# Designing a minibinder against aspartate kinase

The target was aspartate kinase from Sporomusaceae.

Target sequence: MDRMLEVTELTVESVSIEDELITTVDSFTCVAHVRVNLLNGPGAVTRMLQELAANHVNLELISIRAGQVMFTVPEEAVETVCAGLKQFDCCFDIEKQCSIVSISGGKVTQVPDLTARITGELLSEEIPLLRMLGSVHQITMLLPTAHLPSMVTILESKFGIAFG

Starting binder: SRYRLTIRIPKEDFDDELLEFFLRAFFSIFGPDAEVTLVPRKKNVYLVLDLSEEDVRKLFGDSDEVVLESGGYKLVIKRRRR

The predicted pose of the binder on its target:
């Protein structure tokens, strides 16, 4: 099968004017963090992700390294994930009671190195940060739910980022 | 000096063969320690890589354009100089 994918302009990063004006914060609880170690390279990763998607598992925060995949699922999907992963030659670990915090717009687009500054403050306060993902307009973090109140306090008091 | 490469793929164009092409290409260029993040949204899937200045230089050299080809796929990446 021949496919041609052309991207005539792909910048390292782009920013919309609307995102520069408003900072929004969302949080989601009842999330499970899944880490999978596969020995068979990237092909096994794609088949595994397809199997889970075919079983209607909502996969978020998907990060792929050579031989390792990490992602989140709703806690109610954990049994389905376990069953699906056992069909593959892999080792996996699942951590329940996690929360996702997403920061979008305003400060993300205008404050240099905001991701690094937030990470540094969370580290200095010994808040366990399981994942941190940045995109052009959004910072997304994964942490144990027990630490969510502390993260909220830091974001509000040190960065002026209020939960709505 | 960290750079973020974000590739936007419309959901109707995204499938496992295209994902495997990207993974093979990026691991080949940036090595086995590279990490590719998938960010699915309503209309698009984004592939995100955090790159060093050295990684950007490996990818582009002195050019504003790079072409990646493998297995019947062709990806053209352009950068804005500034």
């Amino acid at each position: 099968m021949d496919r041609m994918l052309e991207v005539t302009e792909l910048t390292v990063e782009s920013v919309s004017i609307e995102d520069e004006l408003i900072t929004t914060v969302d949080s989601f609880t009842c999330v499970a963090h899944v880490r999978v170690n596969l020995l068979n390279g990237p092909g096994a990763v794609t088949r595994m992700l397809q199997e889970l998607a075919a079983n209607h598992v909502n996969l978020e925060l998907i990060s792929i390294r050579a031989g390792q995949v990490m992602f989140t699922v709703p806690e109610e999907a954990v049994e389905t994930v376990c069953a699906g992963l056992k069909q593959f030659d892999c080792c996996f670990d699942i951590e329940k009671q996690c929360s996702i915090v997403s920061i979008s717009g305003g400060k993300v687009t205008q404050v240099p190195d905001l991701t690094a500054r937030i990470t540094g403050e969370l580290l200095s306060e010994e808040i366990p940060l399981l994942r941190m993902l940045g995109s052009v307009h959004q910072i997304t973090m994964l942490l144990p739910t027990a630490h969510l109140p502390s993260m909220v306090t830091i974001l509000e008091s040190k960065f002026g980022i209020a939960f709505g | 000096s960290r750079y973020r490469l974000t590739i936007r793929i419309p959901k109707e164009d995204f499938d496992d063969e295209l994902l495997e092409f990207f993974l093979r290409a990026f691991f080949s260029i940036f090595g086995p320690d590279a990490e590719v993040t998938l960010v699915p949204r309503k209309k698009n899937v984004y592939l995100v890589l955090d790159l060093s200045e050295e990684d950007v230089r490996k990818l582009f050299g002195d050019s504003d354009e790079v072409v990646l080809e493998s297995g019947g796929y062709k990806l053209v990446i352009k950068r804005r100089r500034r």

All structures and outcomes below are unverified model predictions, computed rather than measured.

1. The first candidate, I77V, was predicted to bind more strongly than the starting binder and became the working design. In the binder's fifth strand, Ile77 had only grazed the target's Val7 and Leu10, whereas valine packed against Val7. Binder Phe60 also reached Leu10, although Arg4 lost its contacts with target Gly134 and Ser135. The smaller side chain may have let these hydrophobic surfaces settle together.

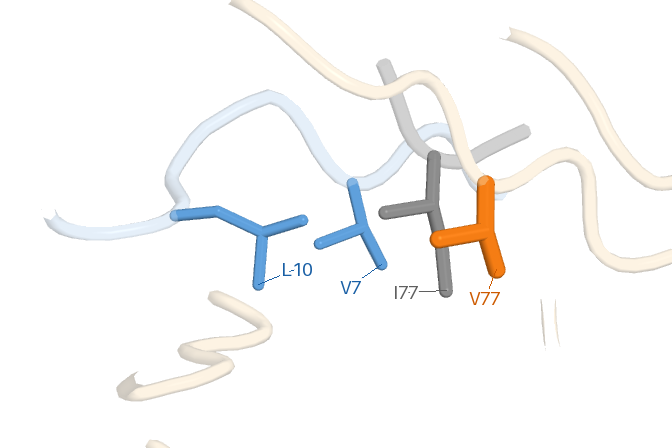
I77V near target Val7 and Leu10, with the old side chain in gray, the new one in orange and target residues in blue. Dashes in these pictures mark polar contacts in a single prediction; some don't hold up in repeat predictions, and the text doesn't count them.

2. Modelling placed V76I with R80N level with the working design, so neither was kept. In the fifth strand, Ile76 packed on target Met4 but lacked valine's backbone hydrogen bonds to target Leu5 and Val7. In the binder's tail, Asn80 hydrogen-bonded to target Glu9 and touched Thr11, where arginine had only brushed Leu10. Gains and losses may have cancelled.

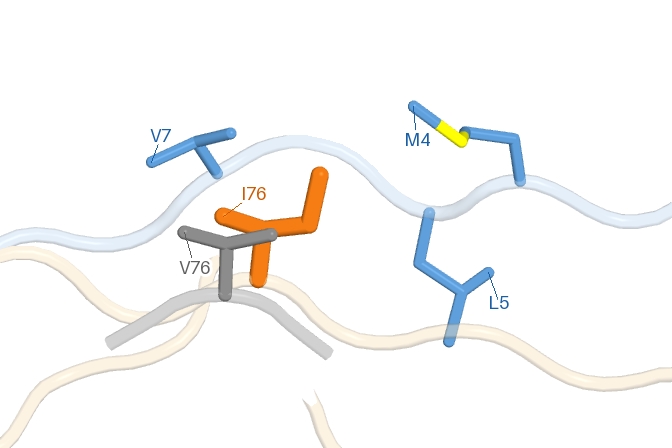
V76I beside target Met4, Leu5 and Val7.

3. L23I with V76I came out worse than the working design in the prediction and was dropped. Leu23, in the binder's first helix, had packed on target Pro42 and Ile64, but this candidate could not be placed reliably on the target. V76I had just been tolerated in another pair, so suspicion fell on L23I, though it was never tried alone.

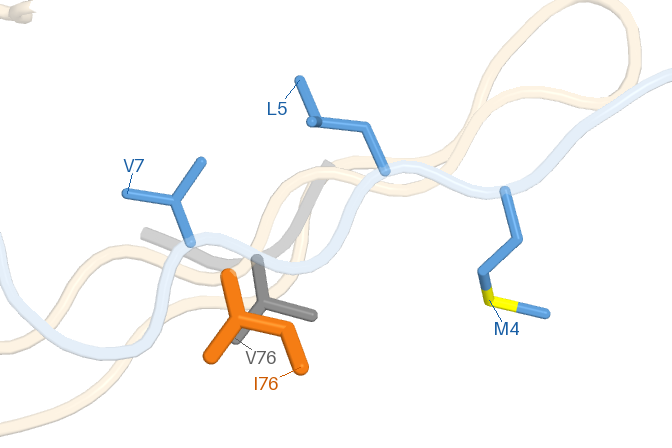
V76I with target Met4, Leu5 and Val7.

4. V76I with V77D gave about the same predicted affinity, and the working design stood. This time Ile76 kept the backbone bonds while packing on target Met4. Asp77 largely gave up valine's contact with target Val7, as might be expected of a charged group beside a hydrophobic one. New backbone bonds from binder Thr6 to target Thr8 and Glu9 may have compensated.

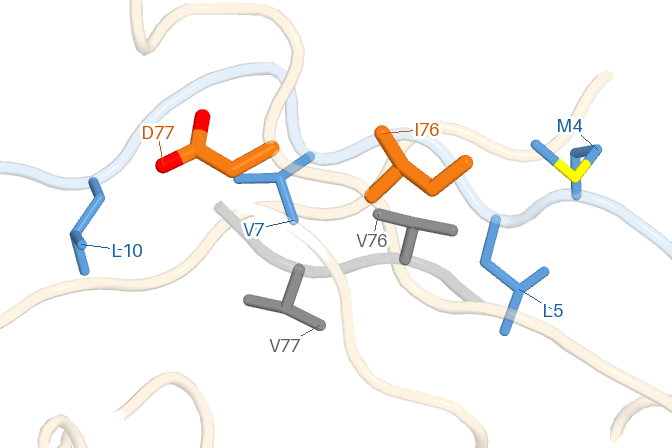
V76I and V77D near target Met4, Leu5, Val7 and Leu10.

5. K74V, placed in the working design, left modelled binding where it was and was not adopted. Like lysine, valine at this fifth-strand position packed on target Met4 and made backbone bonds to Arg3 and Leu5, while adding a contact with Asp2. At this stage, the pairing apparently did not need lysine's charge.

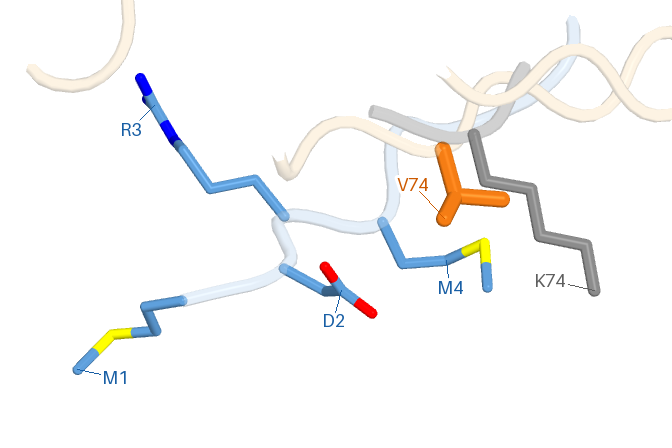
K74V alongside target Met1, Asp2, Arg3 and Met4.

6. Bearing T37V, the binder was expected to hold the target more tightly, and this became the working design. Both residues, in the binder's second strand, packed on target Leu133. Valine has nearly threonine's shape, with a methyl in place of the hydroxyl, which probably made it a better partner for leucine.

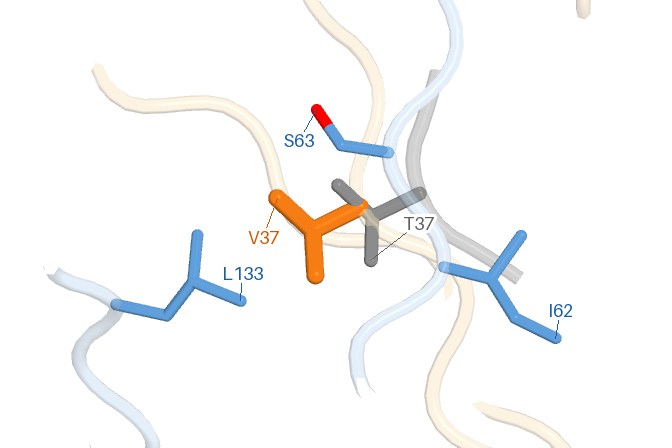
T37V with target Ile62, Ser63 and Leu133.

7. Against the working design, F22Y with L59I was probably the weaker binder and was set aside. Neither Phe22 in the first helix nor Leu59 in the second had held a steady target contact. Tyr22 merely skimmed target Leu5 and Glu6, and Ile59 stayed away. Binder Asp16 lost its hydrogen bond to target Gln50, but Arg4 gained a salt bridge to target Glu13, leaving no clear explanation.

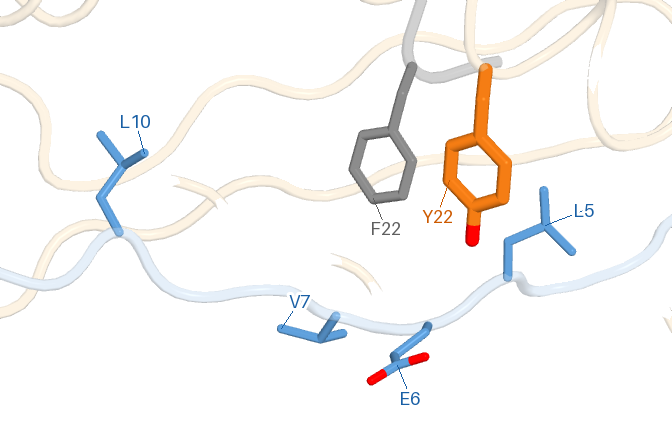
F22Y near target Leu5, Glu6, Val7 and Leu10.

8. Modelling put L19I below the working design, which stayed in place. Leu19, in the first helix, had packed on target Thr46, and isoleucine scarcely reached it. Binder Arg24 also lost target Pro42, while Asp16 traded target Gln50 for Arg47. Isoleucine branches closer to the backbone, which may have spoiled the fit between the binder and target helices.

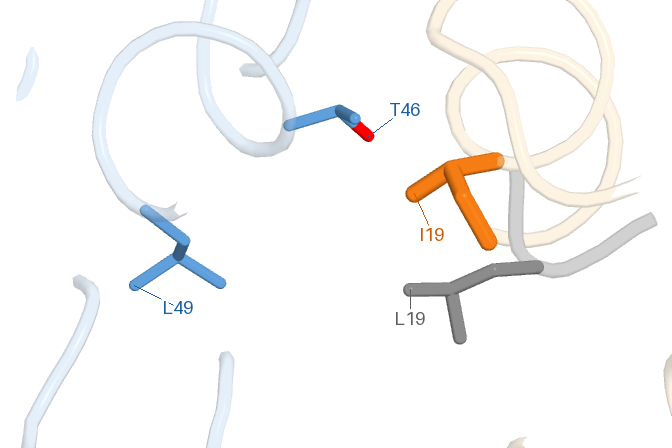
L19I facing target Thr46 and Leu49.

9. D16A with L75E was computed to be better and became the working design. In the first helix, Ala16 gave up aspartate's packing on target Thr46 and hydrogen bond to Gln50. In the fifth strand, Leu75 had hardly touched the target, whereas Glu75 packed on its Arg3 and Leu5 and formed a salt bridge with Arg3. That charge pairing was a plausible benefit, but neither replacement was tested alone.

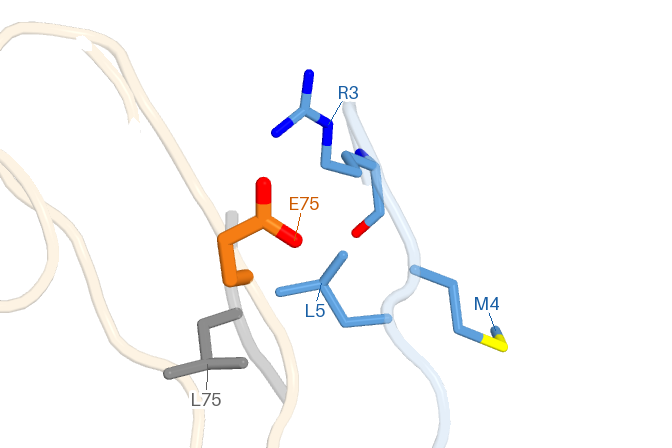
L75E near target Arg3, Met4 and Leu5, with the old binder laid onto the new pose.

10. Y3F brought neither gain nor loss in predicted affinity and was not kept. Tyr3, in the binder's first strand, had lightly touched target Leu10 and Thr11, and phenylalanine made no lasting contact. The hydroxyl seemed to contribute little.

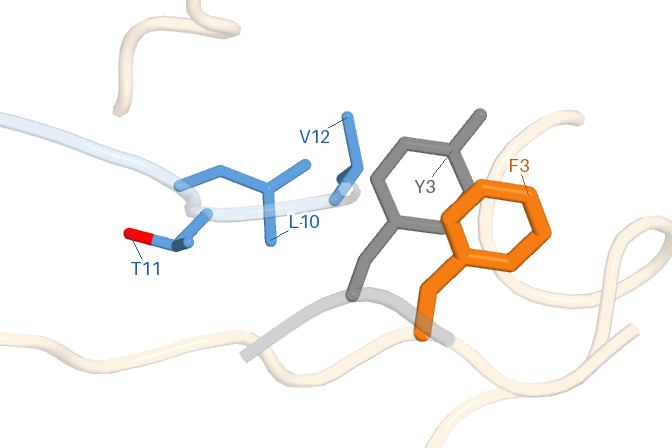
Y3F near target Leu10, Thr11 and Val12.

11. R4K with R80K left modelled binding essentially unchanged, so the working design stayed. In the first strand, Lys4 preserved arginine's hydrogen bond to the backbone of target Gly134 and added a backbone bond with Thr11. Lys80 formed a salt bridge with target Glu9, where arginine had made only glancing contacts nearby. Both replacements kept the positive charge, perhaps explaining why so little changed overall.

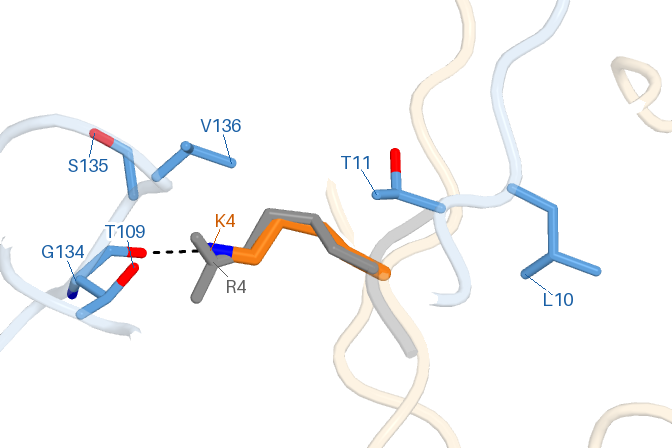
R4K with target Leu10, Thr11, Gly134 and Ser135 among the residues drawn.

12. With K74T, the binder was predicted to bind less strongly, and the replacement was discarded. Lys74 had by now only brushed target Asp2 and Arg3. The binder shifted on the target, with Thr74 packing on target Thr11 and Val12 and hydrogen-bonding to Gln110, while binder Phe27 lost target Pro42. The shift may have caused the decline, but branching alone seemed an unlikely reason, since similarly shaped valine had been tolerated earlier.

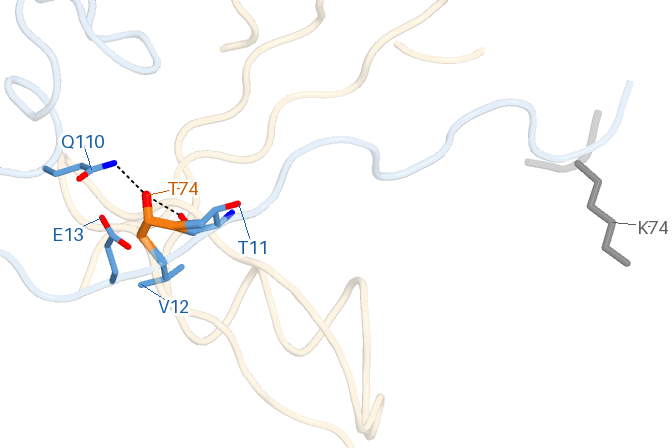
K74T near target Thr11, Val12, Glu13 and Gln110, with the old binder laid onto the new pose.

13. A34K with G72K was probably a stronger binder than the working design and took its place. Both sat in binder loops. Lys34, like alanine, only grazed target Ile64 and Arg65, and Lys72 gained a faint touch on target Met1. Nearby, binder Pro32 and Asp33 gained backbone hydrogen bonds to target Ala66 and Arg65, and Phe60 packed on target Leu10. Any benefit was likely indirect and could not be assigned to either lysine.

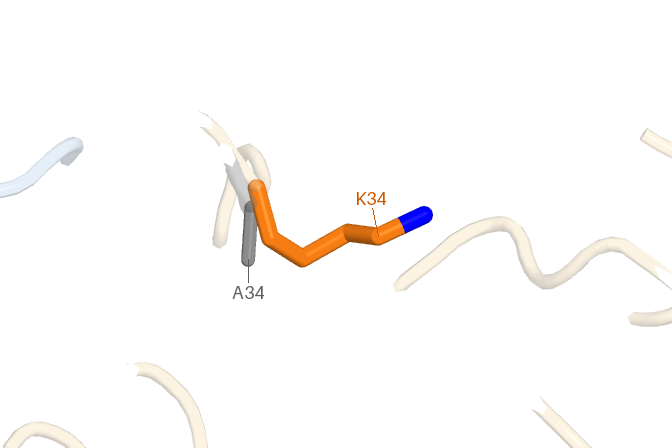
A34K, with no target residue close enough to be drawn.

14. Modelling rated V76K on a par with the working design, and it was not carried forward. Val76 had only just reached target Val7, while lysine's long side chain packed on Met4. Binder Asp15 lost its salt bridge to target Arg3, possibly offsetting that contact.

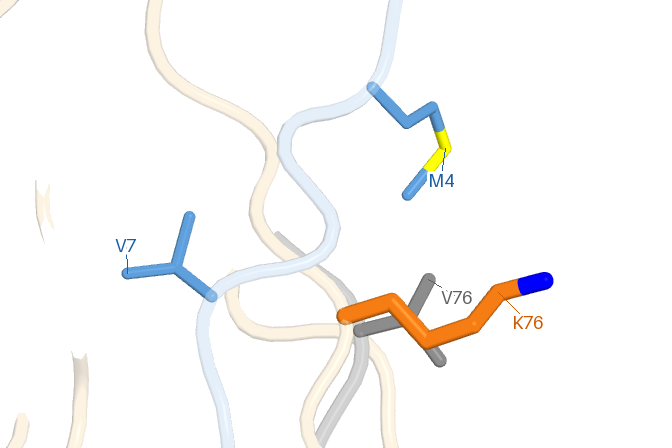
V76K beside target Met4 and Val7.

15. D13F with P32T was computed to be worse and was dropped. In one binder loop, Asp13 had made a backbone hydrogen bond to target Arg3, which phenylalanine only skimmed. In another, Thr32 kept proline's backbone bond to target Ala66 and added packing there. Losing the bond and a negative charge near Arg3 was the likelier cost, though the two effects were not separated.

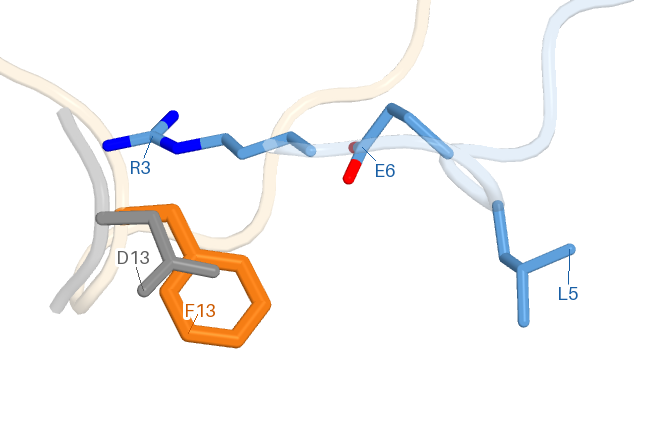
D13F near target Arg3, Leu5 and Glu6.

16. D55E made no real difference to predicted affinity and was not kept. Neither acid, in the second helix, held a steady target contact. Elsewhere, binder Glu75 and Arg82 gained salt bridges to target Arg3 and Glu9, while Asp13 and Asp15 lost their bonds to Arg3, an apparently even exchange.

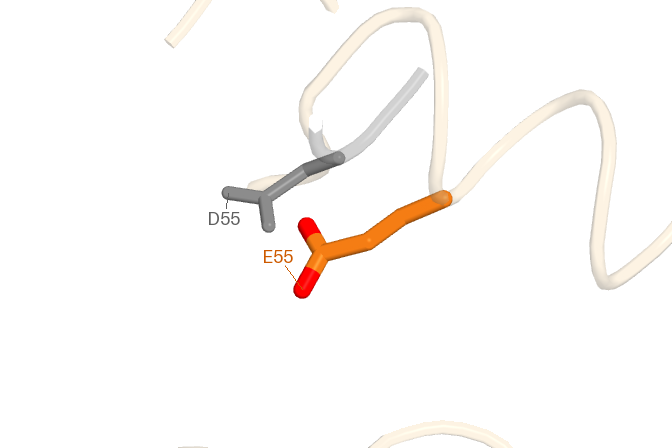
D55E, with no target residue near enough to be drawn.

The best design was candidate 13, carrying D16A, A34K, T37V, G72K, L75E and I77V. It was predicted to bind far better than the starting binder, with a confidently modelled interface.

Final binder: SRYRLTIRIPKEDFDAELLEFFLRAFFSIFGPDKEVVLVPRKKNVYLVLDLSEEDVRKLFGDSDEVVLESGKYKEVVKRRRR

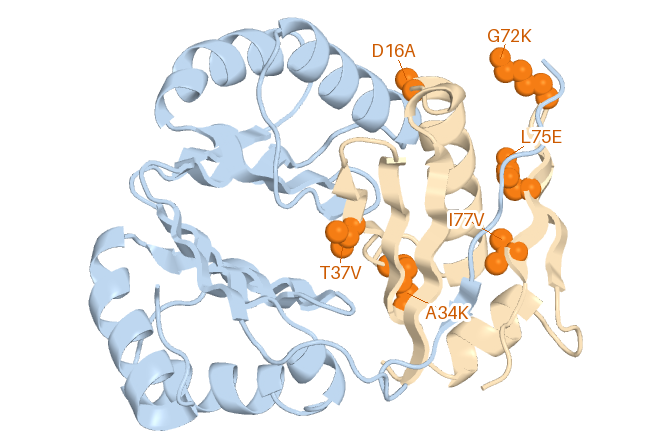
The final complex, with the target in pale blue, the binder in pale orange and side chains that differ from the start as orange spheres.

The predictions favored a binder that paired its backbone with two target strands: Arg4 and Thr6 along target Glu9 to Thr11, and Val36 and Leu38 along target Ile62 to Ile64. Hydrophobic side chains filled in around them. Binder Leu19 met target Thr46, Leu23 and Phe27 covered target Pro42 and Ile64, and Leu5, Val56 and Phe60 gathered on target Leu10. The clearest single preferences were for valine at binder positions 37, facing target Leu133, and 77.

Around these contacts, the models favored complementary charges: acidic binder residues at 13, 15 and 75 near target Arg3, Glu35 against target Arg65, and basic residues at 4 and 80 for target Glu13 and Glu9. Binder positions 3, 55 and 76 tolerated the replacements tried. The predictions argued against isoleucine at 19 and threonine at 74 and, less certainly because they came in pairs, against isoleucine at 23, phenylalanine at 13, and F22Y with L59I.